Scientist: The surface this minibinder covers combines one face of a helix with neighbouring strands and loops. The target is the Activator of Hsp90 ATPase homologue 1/2-like C-terminal domain-containing protein.

The target sequence is: MTGITDEGIEIDREFAAPPSAVFAAWTTAASFARWFGGREVQVPLDGLDFRAEAGREWTAMMVLPDGSTIDWAGEFLEVDPPSRLVMTLTDRPAEGERAVLTVELTPTEAGTRMRMTQQTPGFTDEQRLGTIAGWQTFLDVLGEIAEG

The starting binder, 94 residues long, is: SREEKDRLLAEFVRELKREQRRAYEEFAREHPRGGAEELERARRALNEVLGEQAPRISEFRRRNGLPMRDFLNAWFRLIEERRQLFDEYARRNR

The two are predicted to dock like this:
Amino acid sequence: MTGITDEGIEIDREFAAPPSAVFAAWTTAASFARWFGGREVQVPLDGLDFRAEAGREWTAMMVLPDGSTIDWAGEFLEVDPPSRLVMTLTDRPAEGERAVLTVELTPTEAGTRMRMTQQTPGFTDEQRLGTIAGWQTFLDVLGEIAEG
Amino acid sequence: SREEKDRLLAEFVRELKREQRRAYEEFAREHPRGGAEELERARRALNEVLGEQAPRISEFRRRNGLPMRDFLNAWFRLIEERRQLFDEYARRNR
């Protein structure tokens, strides 16, 4: 289930938290600032513009361990709590193309099953594997937030 | 070219992963059995290796004219390797 797809990547994860808690972790600015980048990368809350409403643009500044930065941007396309989020993202906001990220949350007996997809146009397969690895480290922190 | 940059980066990442594994194997040989304290020591040892690798990735990227996306991918692949090594140690010492 987790792996490379025709258009990009897919990640399947389970969380020991209800869909509403997982959804809140994805859509709350304070949560996003904590998990986006995982444990070793900073996303300062005061540099984050992240209000999850359909049609709204978002921006984030990611600070890497060597002090360099990556500017992220995107747009919320669908925000349907507690089960579905569709947004775009790019780490090159001056360029035109943005990838679509889709999050679908389904309740389970133990909590939530998430199916996440992201487009990766122009990526090699190695870059797609690296993107999956990055998301998995982000989602570890997201899971901690959601599971409390 | 993109292909050439991809090959250079992949080779560099493989070497850094080998460094992480060597450090892990050395730690595991010295602490073949451990409880909660040794798990924390393992975490610190692996974190120290990754911390030392971060500026080397940055310098490698700058020296070879690689885009920031390549830095990010390399960084997260090494973070994932560290996680897998720690999980391996934790499983062995159950």

Colleague: The structures and binding effects here are all model predictions, so experiments might show something different. The starting binder makes most of its contacts through helix 3. Its M68, F71 and L72 lie against the target's strands, while F76, I79 and E80 meet the target's helix.

Scientist: My first claim is that a mutant with A54S, R77Y and R82Y is a better predicted binder than the start. Agree or disagree?

Colleague: Disagree; it is predicted to bind far worse. Binder R77 and R82, in helix 3, originally form salt bridges with target E126 and E40, while A54 in helix 2 just grazes target P65. The mutant has no reliable placement. Losing both charge pairs may be responsible, but the substitutions cannot be separated. The start remains the current lead.

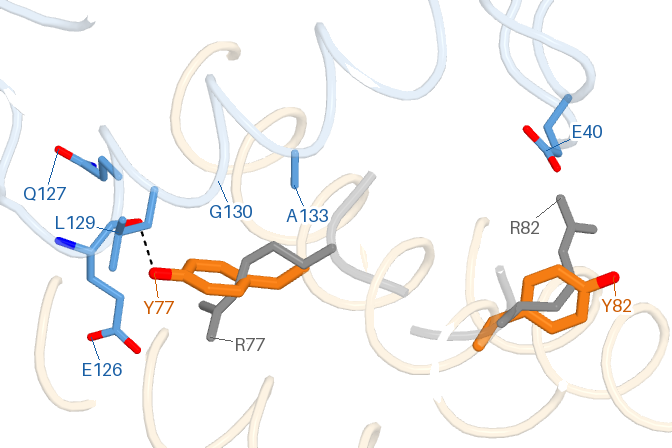
R77Y and R82Y near target E40, E126 and G130, with old side chains gray, new ones orange and target residues blue. Here and below, any dashes link polar atoms that lie close in one sampled model; the text counts only contacts that most of the models share.

Scientist: I wonder whether A10L with R69D makes this a weaker binder in the predictions.

Colleague: Yes, a weaker predicted binder, so neither is kept. Binder A10, in helix 1, has no lasting contact. R69, in helix 3, rests against target F123 near the like-charged target R92. Reversing its charge could in principle ease repulsion, but no dependable bound structure emerges, leaving the cause open.

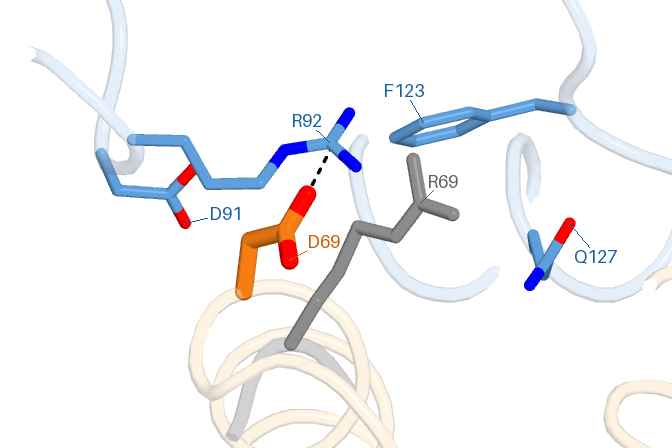
R69D beside target D91, R92, F123 and Q127.

Scientist: Does E80Y lose or gain predicted affinity relative to the current lead?

Colleague: It gains predicted affinity and becomes the current lead. In helix 3, the glutamate touches target A133, and the tyrosine keeps that contact while adding target Q136. A broad ring probably covers the surface around a small alanine better than a charged carboxylate does. Binder R14 also picks up a salt bridge with target E126.

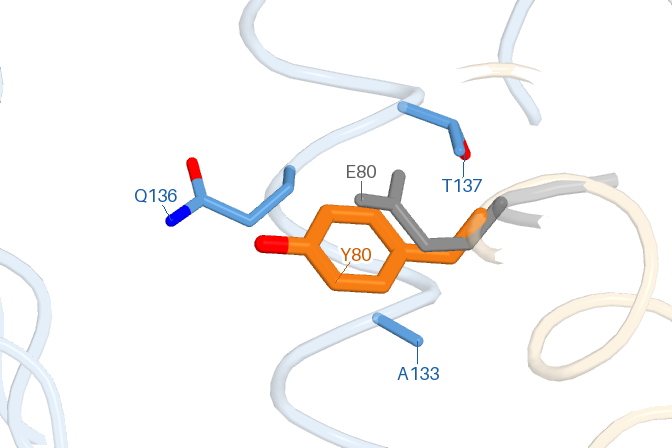
E80Y beside target A133, Q136 and T137.

Scientist: Would F76I with R82A be a stronger or a weaker predicted candidate?

Colleague: Much weaker, the prediction suggests, and the pair is dropped. Both sit in helix 3, where F76 nestles against target V41, G134 and F138, and R82 pairs with target E40. The mutant cannot be placed with confidence. Removing the ring, the salt bridge or both could account for that.

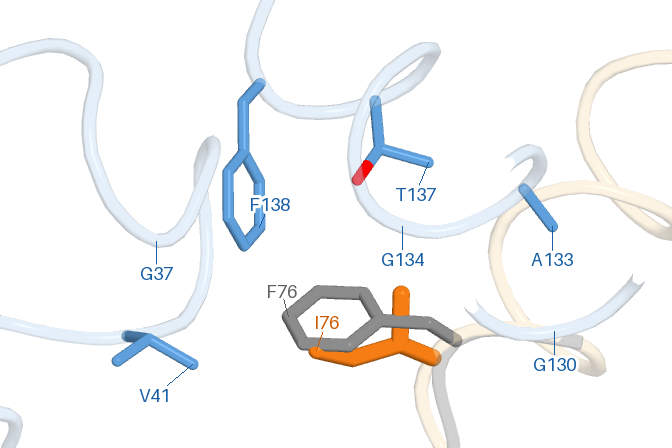
F76I among target V41, G130, G134 and F138.

Scientist: Say M68P and D87R go into the binder. Predicted gain, loss, or no real change?

Colleague: A predicted gain, and both join the current lead. In helix 3, M68 lies against target L64, S68 and I70, which proline only skims. Position 87, farther along, has no stable contact either way. The binder repositions, gaining salt bridges from its K17 to target E126 and its R61 to target D66, while losing the one from R14. Proline often suits the start of a helix and may favor this arrangement, though neither substitution is tested alone.

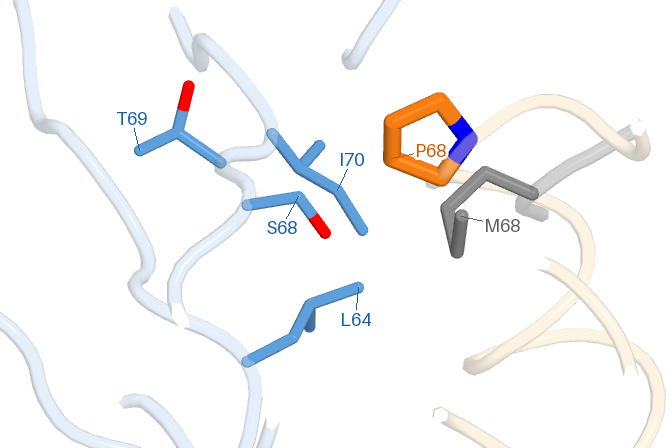
M68P beside target L64, S68, T69 and I70.

Scientist: I claim that R61Q with N73I is a better predicted binder than the current lead. Agree or disagree?

Colleague: Disagree; modelled binding is worse, so the current lead stands. R61, in helix 2, forms a salt bridge with target D66 and a hydrogen bond with target S68, and glutamine keeps neither. In helix 3, N73 only brushes target Q127, whereas isoleucine settles against both Q127 and G130 as the binder shifts. That added packing apparently fails to repay the lost polar contacts.

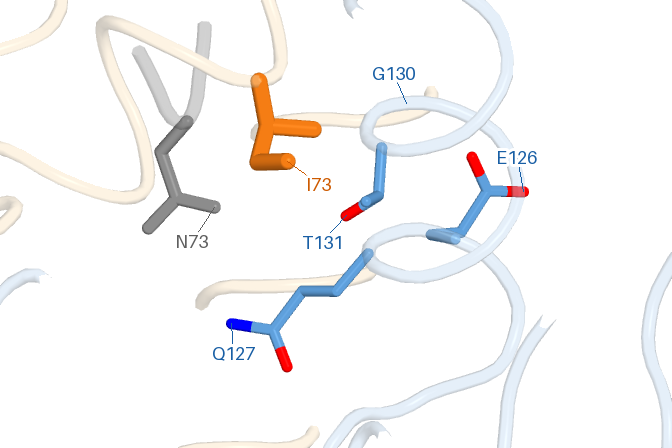
N73I near target E126, Q127, G130 and T131.

Scientist: Is Y80I expected to make the binder weaker?

Colleague: Yes, far weaker in the prediction, so tyrosine stays. In the current lead its ring spans target L129 and A133. Isoleucine meets target A133 and T137 instead, and the binder moves, losing salt bridges to target E126 and D66. Hydrophobicity alone seems insufficient here; the ring's reach and shape probably matter.

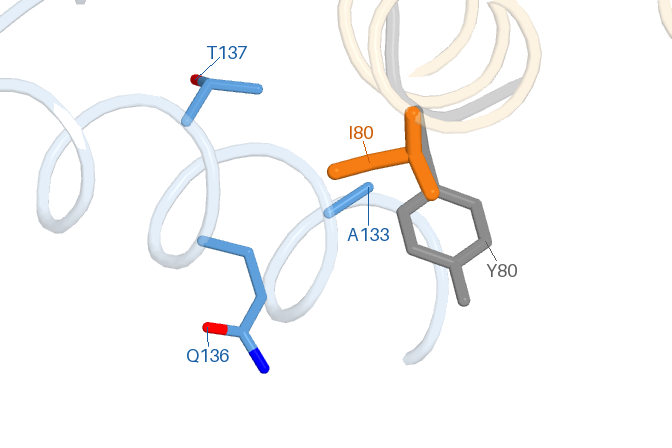
Y80I near target A133, Q136 and T137, with the old binder laid onto the new pose.

Scientist: Tell me whether R83D loses or gains computed affinity.

Colleague: It gains computed affinity and is carried forward. This helix 3 arginine leans on target A133 and Q136, while aspartate hardly reaches A133. Elsewhere, binder P68 gains packing with target I70, and binder R77 with target E126. The helix may seat better without the long side chain, but the local contacts do not explain the gain.

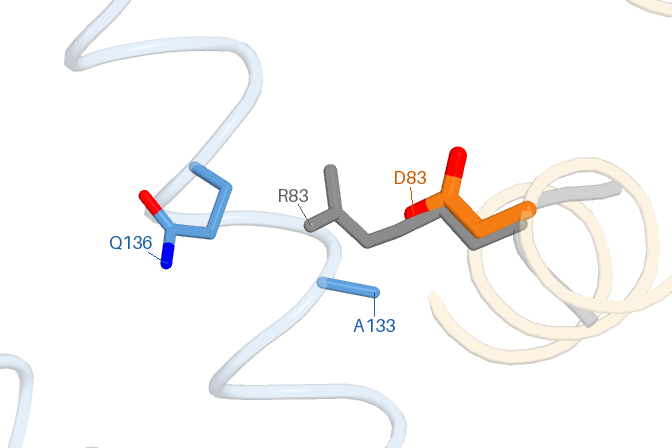
R83D beside target A133 and Q136.

Scientist: Would A54V, F76N and R77I together make a stronger or a weaker predicted candidate?

Colleague: Stronger, by the prediction, and all three enter the current lead. Binder F76 covers target G130, T131, G134 and F138, of which asparagine retains only G130. Isoleucine at 77 still rests on target E126 but gives up the salt bridge, and valine at 54 loses alanine's faint contacts with target E40 and P65. Meanwhile, binder F71 and W75 gain packing on target D66 and P65, respectively. A closer fit on that loop may outweigh the losses, though no single substitution can take credit.

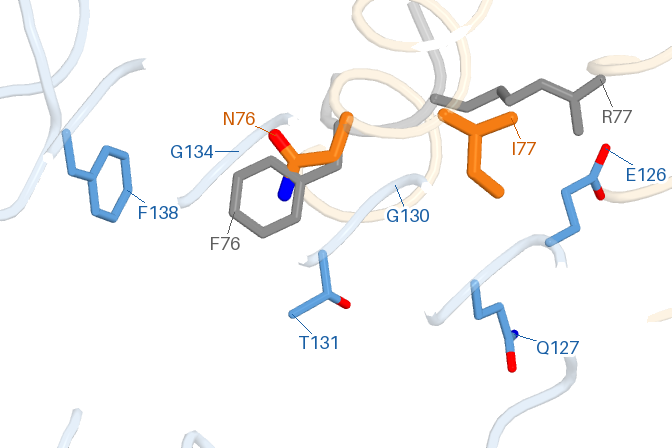
F76N and R77I near target E126, G130, G134 and F138.

Scientist: Suppose the binder carries F71I. Gain, loss, or no real change in modelled binding?

Colleague: A modelled loss, so phenylalanine stays. From helix 3, its ring lies across target L64, P65 and D66, whereas isoleucine just grazes L64. The binder shifts, and its W75 comes away from target E40 and V41. The shorter, branched side chain probably cannot span the same patch.

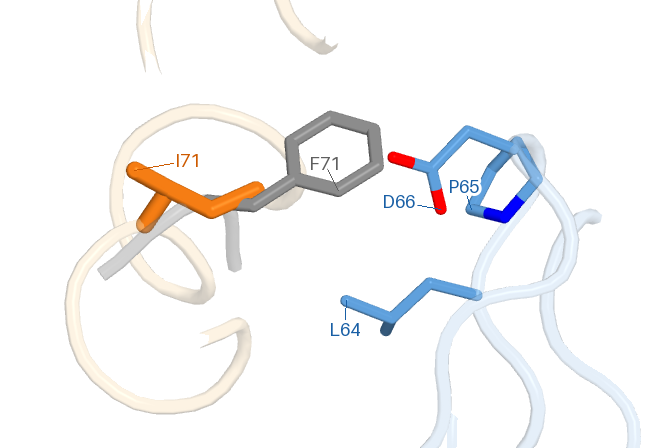
F71I beside target L64, P65 and D66.

Scientist: My claim is that the L72I, N76Y and Y80M mutant beats the current lead in predicted binding. Agree or disagree?

Colleague: Disagree; it is predicted to bind far worse and is set aside. Along helix 3, isoleucine at 72 adds target W72 and D91 to leucine's contact with target I70. Tyrosine at 76 extends from target G130 to T131, G134 and F138. Methionine at 80 keeps target L129 but loses A133, and binder K17 loses its salt bridge. Giving up the ring at 80 may contribute, and the extra contacts do not rescue the mutant.

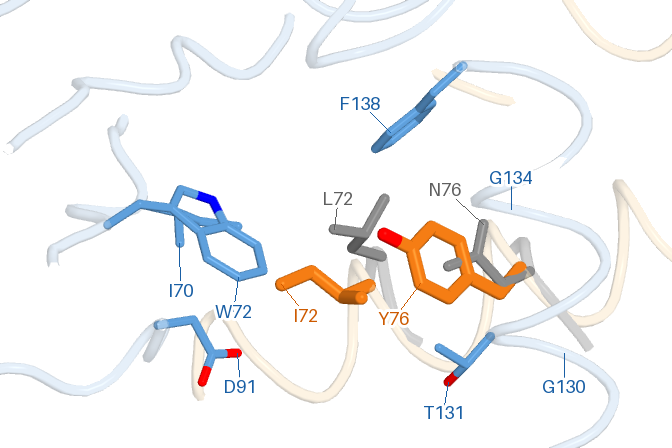
N76Y and L72I near target I70, W72, D91, G130 and F138.

Scientist: I wonder whether P68R, F71R and I77L weaken predicted binding.

Colleague: Yes, the predicted loss is large, and none is kept. Binder P68 sits against target S68 and T69, while arginine there finds no regular partner. At 71, a hydrogen bond to target S68 replaces the ring's packing, and at 77 contact moves from target E126 to L129 and G130. The shifted binder also loses salt bridges to target E126 and D66. Removing F71 is a plausible contributor, given F71I.

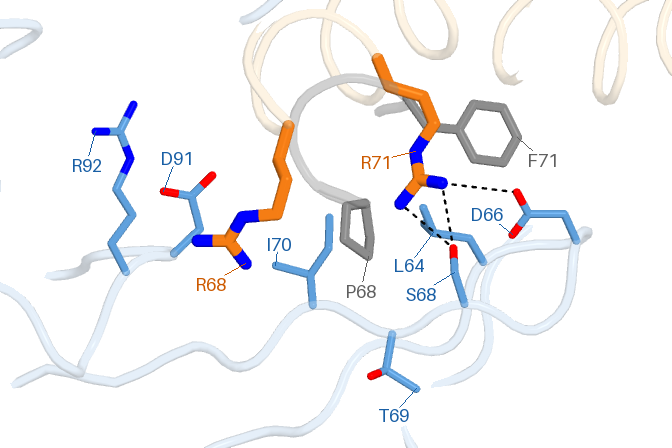
F71R and P68R near target L64, D66, S68 and T69.

Scientist: Does H31F lose or gain predicted affinity?

Colleague: Neither gain nor loss is predicted, so the current lead keeps histidine. This binder loop position makes no persistent target contact with either side chain, which probably explains the indifference.

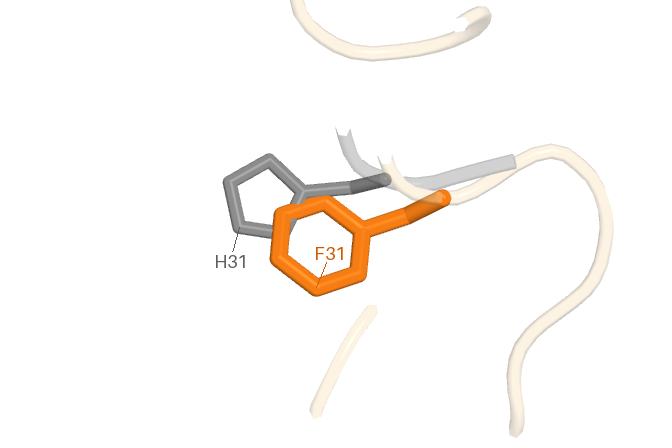
H31F, with no target residue close enough to be drawn.

Scientist: Would F71L with Y80R be a stronger or a weaker candidate as modelled?

Colleague: Far weaker as modelled, so both rings stay. Leucine at 71 holds none of phenylalanine's contacts with target L64, P65 and D66. Arginine at 80 leaves target L129 and only skims A133, Q136, T137 and D140 as the binder moves. The pair seems to loosen two separate parts of the interface.

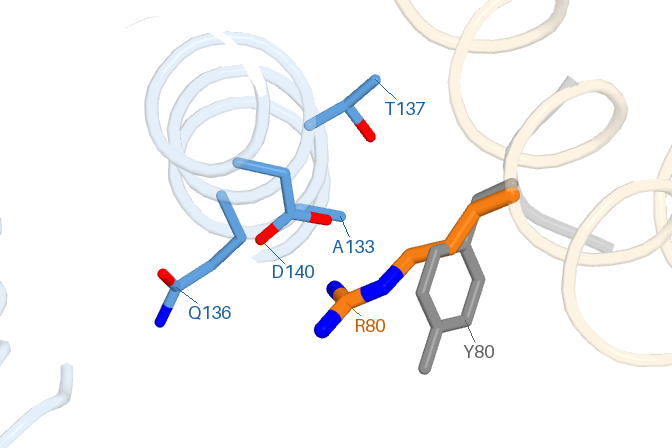
Y80R near target A133, Q136, T137 and D140, with the old binder laid onto the new pose.

Scientist: Say Y80R comes with P68S instead. Predicted gain, loss, or no real change?

Colleague: A large predicted loss, leaving the current lead unchanged. The binder's new serine meets target I70 in place of target S68 and T69, and its arginine trades target L129 and A133 for Q136. The binder shifts again. Y80R is common to both mutants, which makes it a suspect without isolating it.

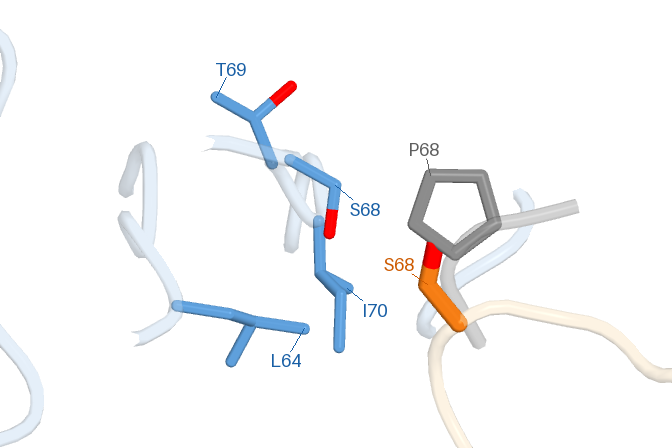
Binder P68S beside target L64, S68, T69 and I70.

Scientist: I claim that P68F with I77N is a better predicted binder than the current lead. Agree or disagree?

Colleague: Disagree; computed binding is far worse, and neither is adopted. Binder P68 rests on target S68 and T69, and binder I77 on target E126, but the mutant has no trustworthy placement for comparison. A bulky ring might fit poorly against the strand, or asparagine might sacrifice useful packing.

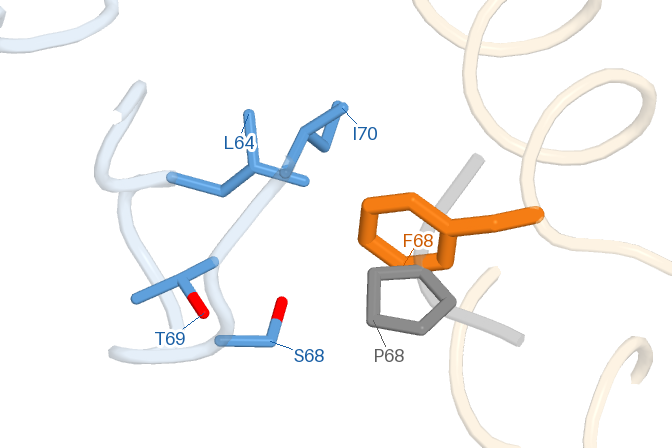
P68F beside target L64, S68, T69 and I70.

Scientist: Are S58D, R61G and I79P together expected to make a weaker binder?

Colleague: Yes, a much weaker one is expected, so they are discarded. From helix 2, S58 hydrogen bonds to target D66 and R61 pairs with its charge. I79, in helix 3, touches target A133 and T137. No convincing complex emerges for the mutant. Aspartate could repel target D66, glycine removes its positive partner, and proline could disrupt the middle of helix 3.

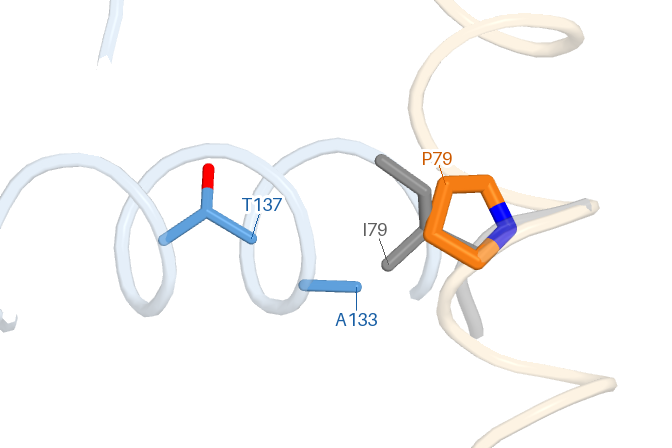
I79P near target A133 and T137, with the mutant laid onto the earlier design's pose.

Scientist: Does S58T with I79V lose or gain predicted affinity?

Colleague: Neither; predicted affinity is about equal, and the current lead stands. Threonine retains a hydroxyl and keeps serine's hydrogen bond and packing with target D66. Valine keeps target T137 but loses A133, and binder R14 replaces K17 opposite target E126. These conservative substitutions appear to preserve enough of the chemistry.

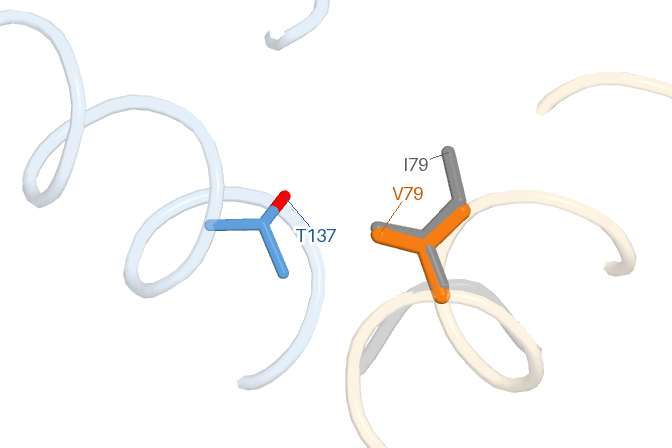
I79V beside target T137, with the old binder laid onto the new pose.

Scientist: Which design comes out best overall?

Colleague: The one carrying A54V, M68P, F76N, R77I, E80Y, R83D and D87R. It is predicted to bind far better than the start, with a confidently modelled interface.

Its sequence is: SREEKDRLLAEFVRELKREQRRAYEEFAREHPRGGAEELERARRALNEVLGEQVPRISEFRRRNGLPPRDFLNAWNILIYERDQLFREYARRNR

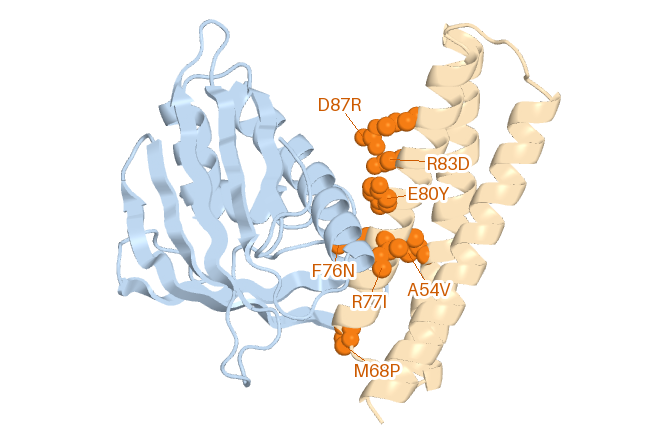
The whole final complex, with the target pale blue, the binder pale orange and side chains that differ from the start as orange spheres.

Scientist: What does this target want from a binder?

Colleague: The predictions most clearly favor two aromatic side chains, each supported by single substitutions: binder F71 across target L64, P65 and D66, and binder Y80 over target L129 and A133. They also prefer aspartate to arginine at binder position 83.

Around these, the favored design offers target D66 a small hydroxyl side chain at 58 and an arginine at 61. Target E126 gets a positive partner from helix 1, apparently either K17 or R14. Binder L72 covers target I70, W75 lies on target E40, V41 and P65, and a branched hydrophobic residue at 79 meets target T137, though none of these roles is tested alone. Binder P68, N76 and I77 are likewise favored only as parts of combinations.

The predictions argue against replacing either aromatic anchor with an aliphatic or charged residue and, less directly, against removing the partners of target D66 or putting proline in the middle of helix 3. They favor a good fit of the whole binder over extra contacts at any one position.